The target was the Gnk2-homologous domain of probable cysteine-rich repeat secretory protein 6 from Arabidopsis thaliana: DSPATFSYSQNDSLSYPQFYNQTLPGKLDELILKAPSSFSSPVPYFVEDKEHVTQVEGSYDLEAMAQCSPDLDPSSCTVCLGLVVEKFSECCSQSRWARIHFPKCLLRYDISAL

The starting binder was an antibody Fv: VH: QVQLQESGPGLVKPSETLSLTCTVSGFSVDGAFLHWVRQAPGKGLEWLGVIRNYRITHYNTPFTSRLTISVDTSKNQFSLKLSSVTAADTAVYYCARLILLPLDHWGQGTLVTVSS VL: EIVLTQSPDFQSVTPKEKVTITCRASQSGVSLAHWYQQKPDQSPKLLIKHTWTLFSGIPSRFSGSGSGTDFTLTINSLEAEDAATYYCQQIPGFRTTFGQGTKLEIK

The two are predicted to dock like this:
């Protein structure tokens, strides 16, 4: 119930500095800023995106999603996703995939290299 | 280490276009949320706009008709153009980066004076 | 459009006092609040992110709180170097807005 649960890939030596320091945080910001305003969509507070990225580091697919429980109001969704962002910064900012679940909201992403 | 640095002319004549460049190091402009904020002498912070790549661009409402923000990934820079300036556009201009919701790094600011 | 209104605009304070600055949003439920400190002739510096989280390197006498439309920055036991202007900020839907600022001076 109250504790966050999370899992994430243990890092290996992949050198993707632009992805980890910029592309991934930027994508998460997009989703987190959009999710509280999507309460009128068919799946309330659910946002996702898949982006094929080609950068100097390589090509990869980034999939990400964020969601709040439909019983939250937009303010509570915003607060919850802020806590998720703080957890991401602590545990997982260098992980190829992560699942960060709070009782009322979640954030997930994966990258797959070609 | 992350750094942002504004550059451009400090004096611009009325009715001309104010043009500034923010040069960044320690990160790539590609994929980052990059903001321009200004501060008139003795006044508060005023957000001008944001860009992320070529996909997301938003301008503060009073500036929609005069403001252009663009990015140049080959030079690792992003820029501001504000057309038809008046003395009311005299301010210190800051560039800043948004990461995980706050503006965590700011440039040192550059004063632009609009005067004939 | 979201307007952030800070209170007070200005306060003359004595060292060691507790200082409270408030920020009220014109709409609820749109974002977390972030707080910045700006000293004369310097760029703003992030103090509090996500309403209540101290940014790295910020002294523990600073704290943030709030929800809905009302947000607060508190300085417990003010020090002389805390004389500065403070801004709250939100970023609803990619658009940034700042409060008008609160200037603190030392008596």

The site lay across two helical stretches of the target. On the first, heavy Phe27 and the backbone of heavy Ser28 engaged target Gln22, heavy Arg52 formed a salt bridge with target Glu30, and light Phe94 lay against target Glu30, Leu33 and Lys34. Heavy Leu100 and Leu101, in CDR-H3, made backbone hydrogen bonds to target Asp29 and covered a nonpolar patch spanning both stretches, formed by target Pro25, Ile32, Leu33, Val85 and Phe88. On the second stretch, light Leu32, His50, Trp52 and Thr53 met target residues from Thr78 to Glu86.

Residues are numbered sequentially along each chain, not by an antibody numbering scheme. All structures and effects on binding were computed rather than measured. Each variant was made from the best design so far and compared with it.

The first variant, heavy Leu98Trp in CDR-H3, gave a large predicted loss. The leucine had rested against target Asp29, and with tryptophan the complex could not be modelled with confidence. The bulky indole may have crowded the place where the loop backbone bonded to that aspartate. Leucine was retained.

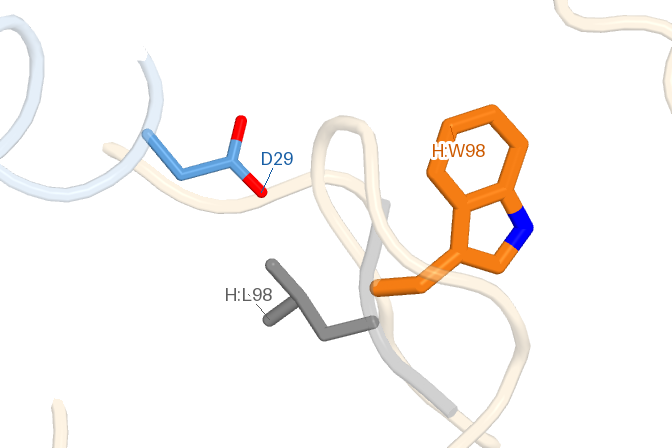
Heavy Leu98Trp beside target Asp29, with the old side chain in gray, the new one in orange and the target in blue. In every panel, a dashed line is a polar contact in that particular model; only those that persist from model to model count as bonds in the text.

Heavy Phe33Leu, in CDR-H1, was predicted to bind better. The phenyl ring had lain against target Gly26, Asp29 and Glu30, whereas leucine only grazed these residues and target Leu33. Light His50 also lost its contact with target Val85. Since contact diminished, the gain may have come from easing a tight fit between a large ring and an acidic stretch of helix. The mutation was carried forward.

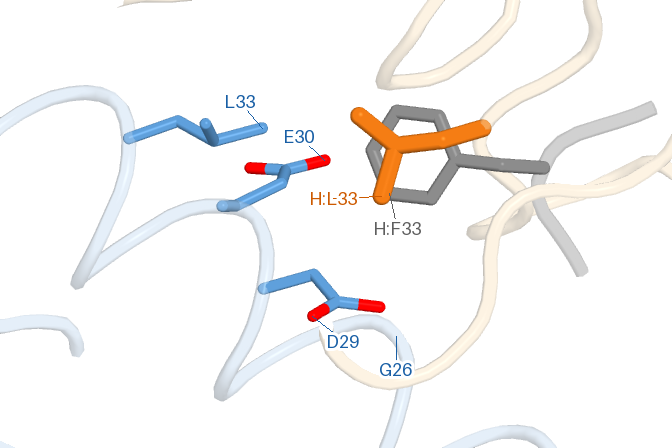
Heavy Phe33Leu with target Gly26, Asp29, Glu30 and Leu33.

With light Gly29Glu, in CDR-L1, computed binding went down sharply. The glycine had been in marginal contact with target Ser75, and glutamate brushed target Pro74, Ser75 and Thr78 without forming a bond. These slight contacts did not explain so large a loss, although the loop may have needed the flexibility of glycine. The mutation was dropped.

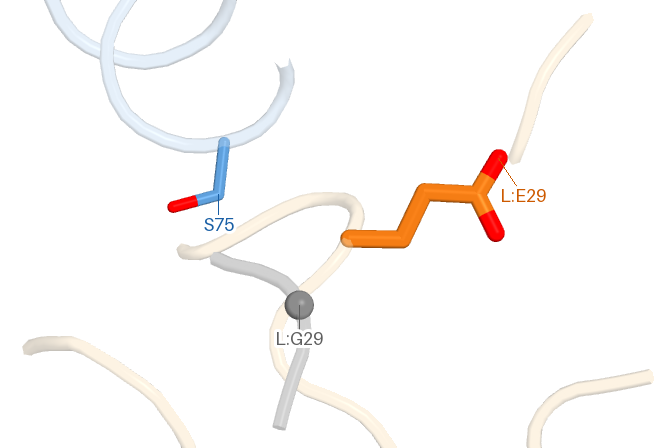
Light Gly29Glu near target Ser75, with the previous binder superimposed on the new pose.

Heavy Ile99Asn, in CDR-H3, ranked better. Isoleucine had sat against target Pro25, while asparagine made only glancing contact with target Asn21, Pro25 and Asp29. Nearby, heavy Ala32 came to rest against target Gln22. A polar side chain may have suited this partly polar edge of the site and allowed CDR-H1 to settle closer. This variant became the best design so far.

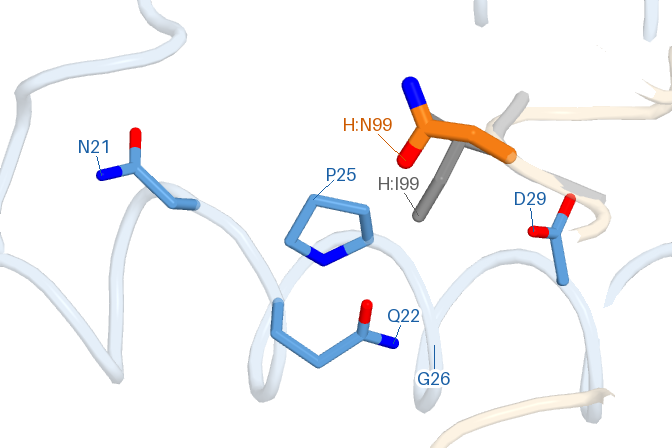
Heavy Ile99Asn with target Asn21, Gln22, Pro25, Gly26 and Asp29.

Heavy Ala32Arg, in CDR-H1, produced a predicted gain. Alanine had simply touched target Gln22. Arginine kept that contact and added hydrogen bonds to Gln22 and to the backbone of target Asn21. The backbones of heavy Ser28 and Asp30 also gained bonds to target Gln22, and light Leu32 reached target Gly82. In exchange, heavy Phe27 and Arg97 lost their hold on target Gln22, as did heavy Leu33 on target Gly26. The reach and hydrogen-bond donors of arginine probably suited this polar part of the helix. The mutation was kept alongside heavy Phe33Leu/Ile99Asn.

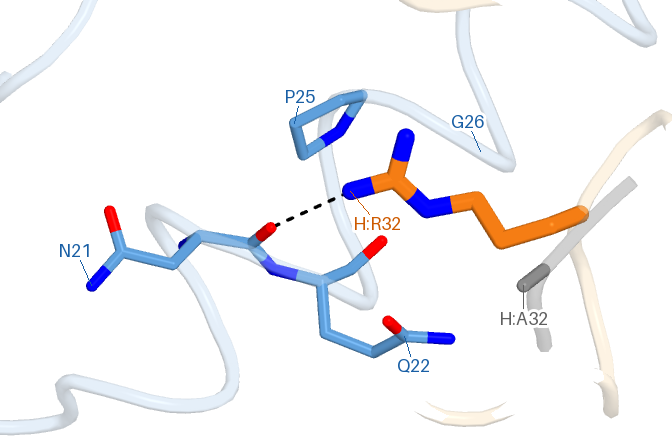
Heavy Ala32Arg with target Asn21, Gln22, Pro25 and Gly26.

Light Trp52His, in CDR-L2, left computed binding essentially unchanged. Tryptophan had made nonpolar contact with target Leu83, whereas histidine formed a hydrogen bond to target Glu86. Light Leu32 lost its own contact with target Leu83 as well. The new polar interaction appeared to offset the lost packing without exceeding it, and tryptophan was retained.

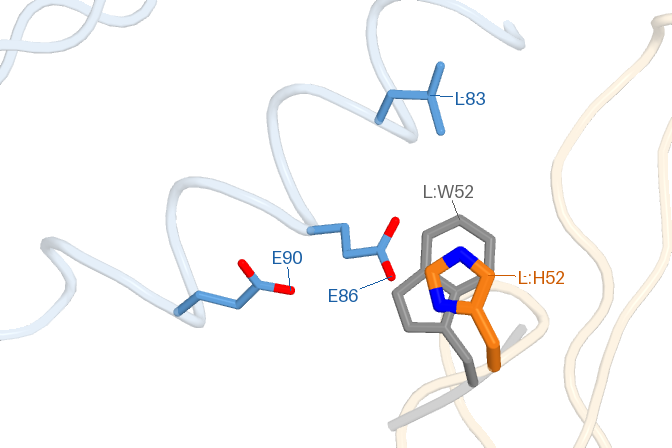
Light Trp52His with target Leu83, Glu86 and Glu90.

The heavy Gly31Asn variant, in CDR-H1, was predicted to bind more weakly. Glycine had just reached target Gly26, and asparagine skimmed target Gln22, Thr23 and Gly26. The larger change was around target Gln22, which lost its hydrogen bonds to the backbones of heavy Ser28 and Asp30. It instead bonded to heavy Arg97 and the backbone of heavy Gly26, and lay against heavy Phe27. Adding a side chain seemed to shift the loop into a less favorable arrangement, and glycine stayed.

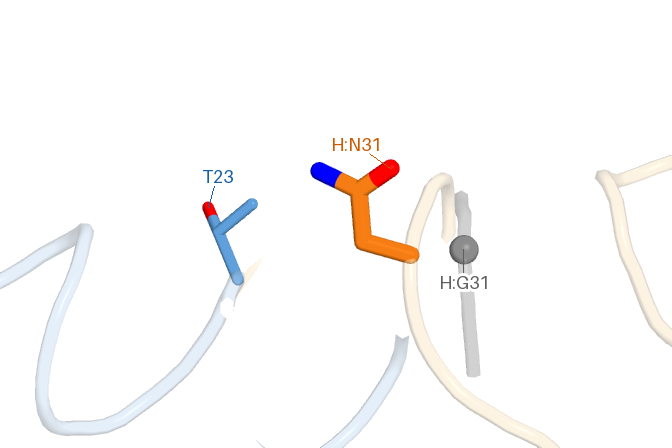
Heavy Gly31Asn beside target Thr23.

Heavy Leu34Asn, also in CDR-H1, ranked far worse. The leucine had no consistent contact with the target, yet its replacement left no reliable model of the complex. A side chain at this position usually points into the core of the heavy domain, so a polar amide may have weakened the support beneath the loop. The mutation was not kept.

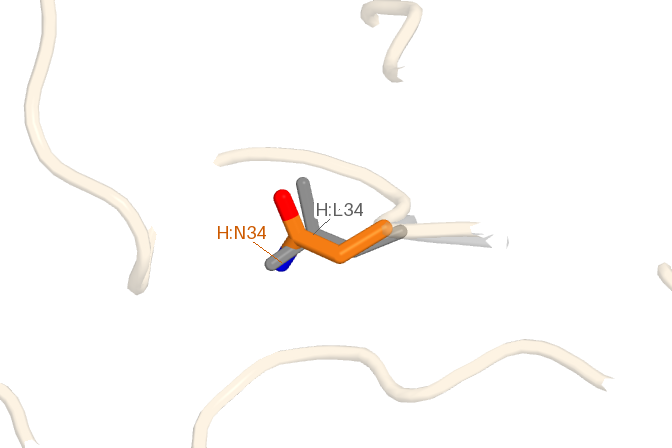
Heavy Leu34Asn superimposed on the earlier design's pose, with no target residue near enough to be drawn.

Heavy Tyr54Gly, in CDR-H2, led to a predicted loss. Neither residue touched the target consistently, but the neighboring contacts changed. Heavy Arg55 formed salt bridges with target Glu30 and Asp49 while approaching the like charge of target Lys27. Packing was lost between heavy Arg52 and target Glu30, and between light Leu32 and target Leu83. Glycine may have loosened the loop, with the repulsion and lost packing outweighing the new salt bridges. Tyrosine was retained.

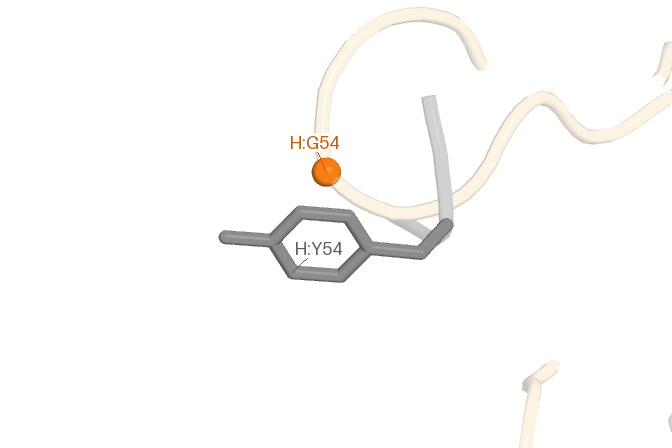
Heavy Tyr54Gly, with the previous binder superimposed on the new pose and no target residue near enough to be drawn.

For light Ser31Val, in CDR-L1, computed binding went down. Valine fitted against target Thr78 and Val79, which serine had only grazed, and light His50 gained a hydrogen bond to target Glu86. However, light Leu32 came away from target Leu83, and light Ile91 from target Leu33. Closer contact at the rim apparently came at the expense of more useful nonpolar contacts elsewhere. The variant was set aside.

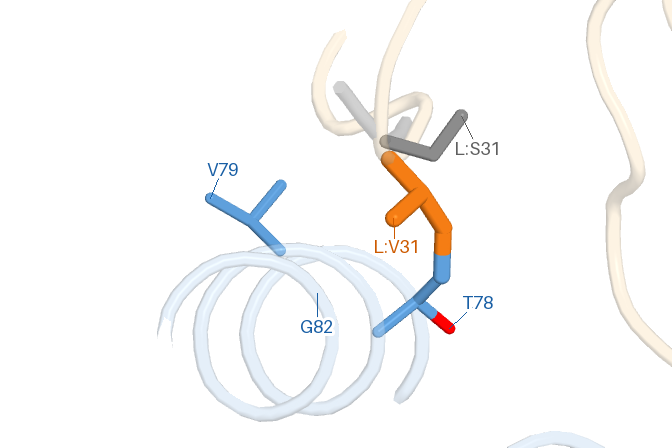
Light Ser31Val with target Thr78, Val79 and Gly82.

Heavy Gly31Thr was predicted to bind worse. Unlike glycine, threonine lay against target Gln22 and Thr23, and heavy Phe27 also closed on Gln22. That glutamine, however, lost its hydrogen bonds to heavy Arg32 and the backbone of heavy Asp30. Heavy Arg52 gained a salt bridge with target Glu51 but no longer rested against target Glu30, and heavy Arg55 neared the positive charge of target Lys27. Both replacements of heavy Gly31 thus broke the bond from heavy Asp30, suggesting that glycine permitted the loop shape it required. Glycine was again kept.

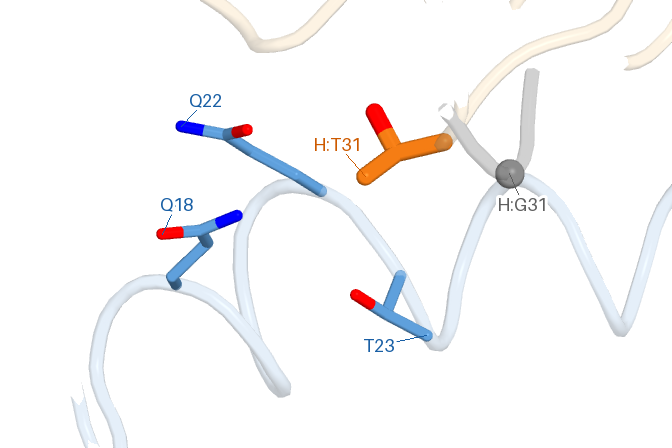
Heavy Gly31Thr with target Gln18, Gln22 and Thr23, the previous binder superimposed on the new pose.

Heavy Arg32Phe caused a large predicted loss. Arginine had hydrogen-bonded to target Gln22 and the backbone of target Asn21, which a phenyl ring cannot do in the same way. That was a plausible cause, but the variant's placement on the target was too uncertain for its contacts to be read. The mutation was discarded.

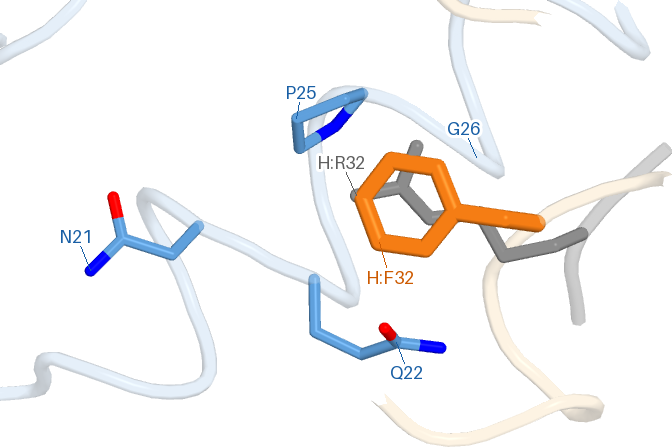
Heavy Arg32Phe superimposed on the earlier design's pose, with target Asn21, Gln22, Pro25 and Gly26.

Heavy Arg32Leu was predicted to bind far more weakly. Leucine sat against target Gln22 and Pro25 but made none of arginine's hydrogen bonds. Heavy Phe27 gained contact with target Gln22, and light His50 and Thr53 gained interactions with target Glu86. Packing was lost between heavy Arg52 and target Glu30, and between light Leu32 and target Gly82 and Leu83. Alanine, phenylalanine and leucine all ranked below arginine, which pointed to polar bonding rather than bulk as its contribution. Arginine stayed.

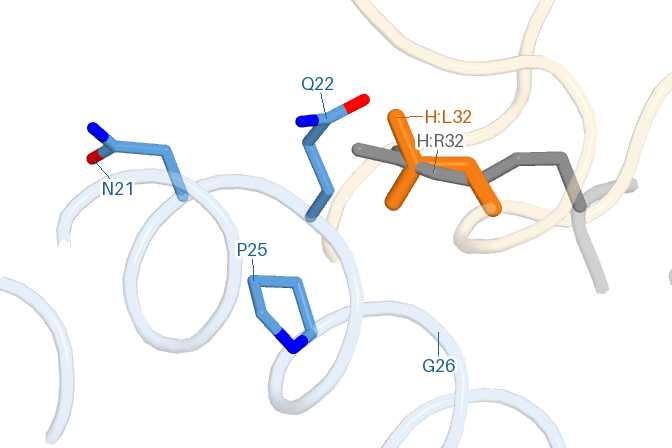
Heavy Arg32Leu with target Asn21, Gln22, Pro25 and Gly26.

With heavy Phe27Glu, in CDR-H1, computed binding fell steeply. In the best design so far, the phenylalanine only brushed target Gln22, and the variant gave no dependable bound structure. So slight a contact could not account for the loss. The ring may instead have anchored the loop against the antibody itself, a role poorly suited to a charged side chain. The mutation was dropped.

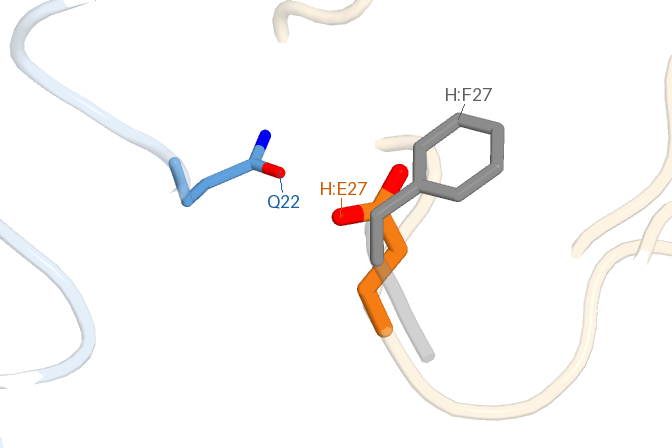
Heavy Phe27Glu superimposed on the earlier design's pose, beside target Gln22.

Light Gly93Arg, in CDR-L3, ranked much worse. Glycine had lain just within reach of target Leu33, and the arginine variant could not be placed reliably. A long, charged side chain may have been hard to accommodate where light Ile91 and Phe94 met that leucine, or may have altered the turn between them. Glycine was retained.

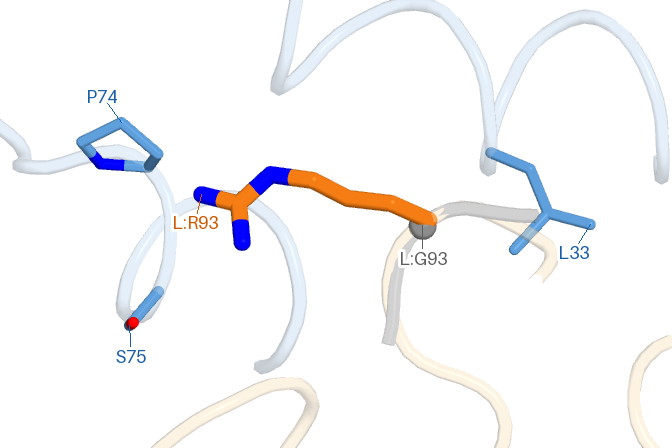
Light Gly93Arg superimposed on the earlier design's pose, with target Leu33, Pro74 and Ser75.

Heavy Phe27His gave a large predicted loss. As with glutamate, the complex was too uncertain to show what replaced the faint contact with target Gln22. Histidine is aromatic but smaller and more polar than phenylalanine, so the two variants together suggested that this position needed hydrophobic character and that a ring alone was insufficient. Phenylalanine was kept.

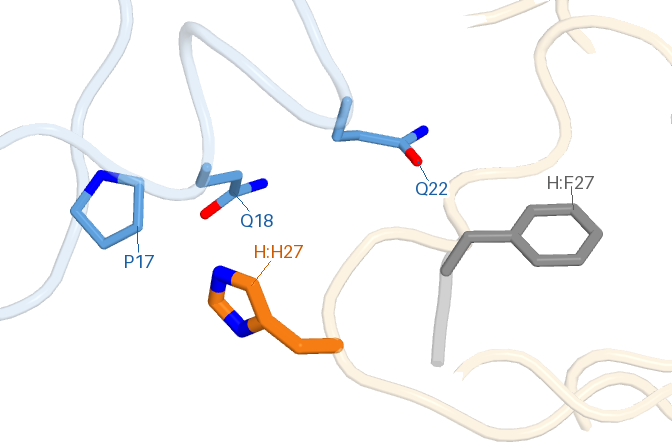
Heavy Phe27His superimposed on the earlier design's pose, with target Pro17, Gln18 and Gln22.

The best design overall carried heavy Phe33Leu/Ile99Asn/Ala32Arg with an unchanged light chain. It ranked far better than the starting design, and its interface was predicted with confidence.

Its sequence was: VH: QVQLQESGPGLVKPSETLSLTCTVSGFSVDGRLLHWVRQAPGKGLEWLGVIRNYRITHYNTPFTSRLTISVDTSKNQFSLKLSSVTAADTAVYYCARLNLLPLDHWGQGTLVTVSS VL: EIVLTQSPDFQSVTPKEKVTITCRASQSGVSLAHWYQQKPDQSPKLLIKHTWTLFSGIPSRFSGSGSGTDFTLTINSLEAEDAATYYCQQIPGFRTTFGQGTKLEIK

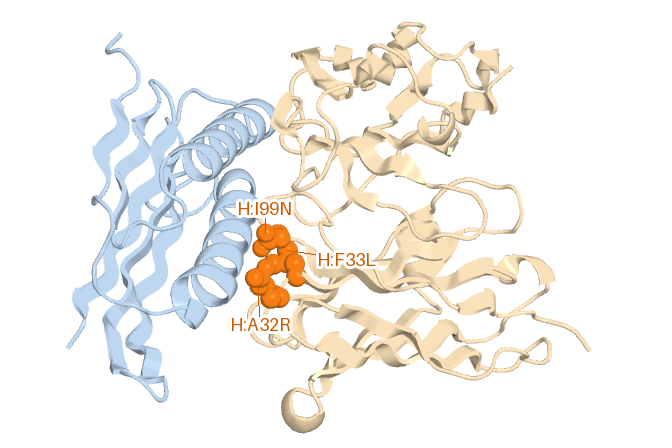
The final complex, with the target in pale blue, the binder in pale orange and the side chains that differ from the start as orange spheres.

Against this target, the predictions favored a nonpolar center bordered by well-placed polar bonds. Heavy Leu100 and Leu101 covered target Pro25, Leu28, Ile32, Leu33, Val85 and Phe88 while their backbones bonded to target Asp29. Light Leu32, Ile91 and Phe94 extended that surface over target Leu83 and Leu33, and heavy Arg52 paired with target Glu30. These positions were never mutated, so their importance was inferred from contacts alone. The clearest tested preference was for arginine at heavy 32, which bonded to target Asn21 and Gln22, while the backbones of heavy Ser28 and Asp30 also held that glutamine. Leucine was favored over phenylalanine at heavy 33 and asparagine over isoleucine at heavy 99, and light 52 accepted either tryptophan or histidine.

The predictions disfavored nonpolar residues at heavy 32, the bulk of tryptophan at heavy 98, valine at light 31, and every tested replacement of the glycines at heavy 31, light 29 and light 93. They also favored keeping heavy Phe27, Leu34 and Tyr54, which made little or no contact with the target but probably held the binding loops in shape.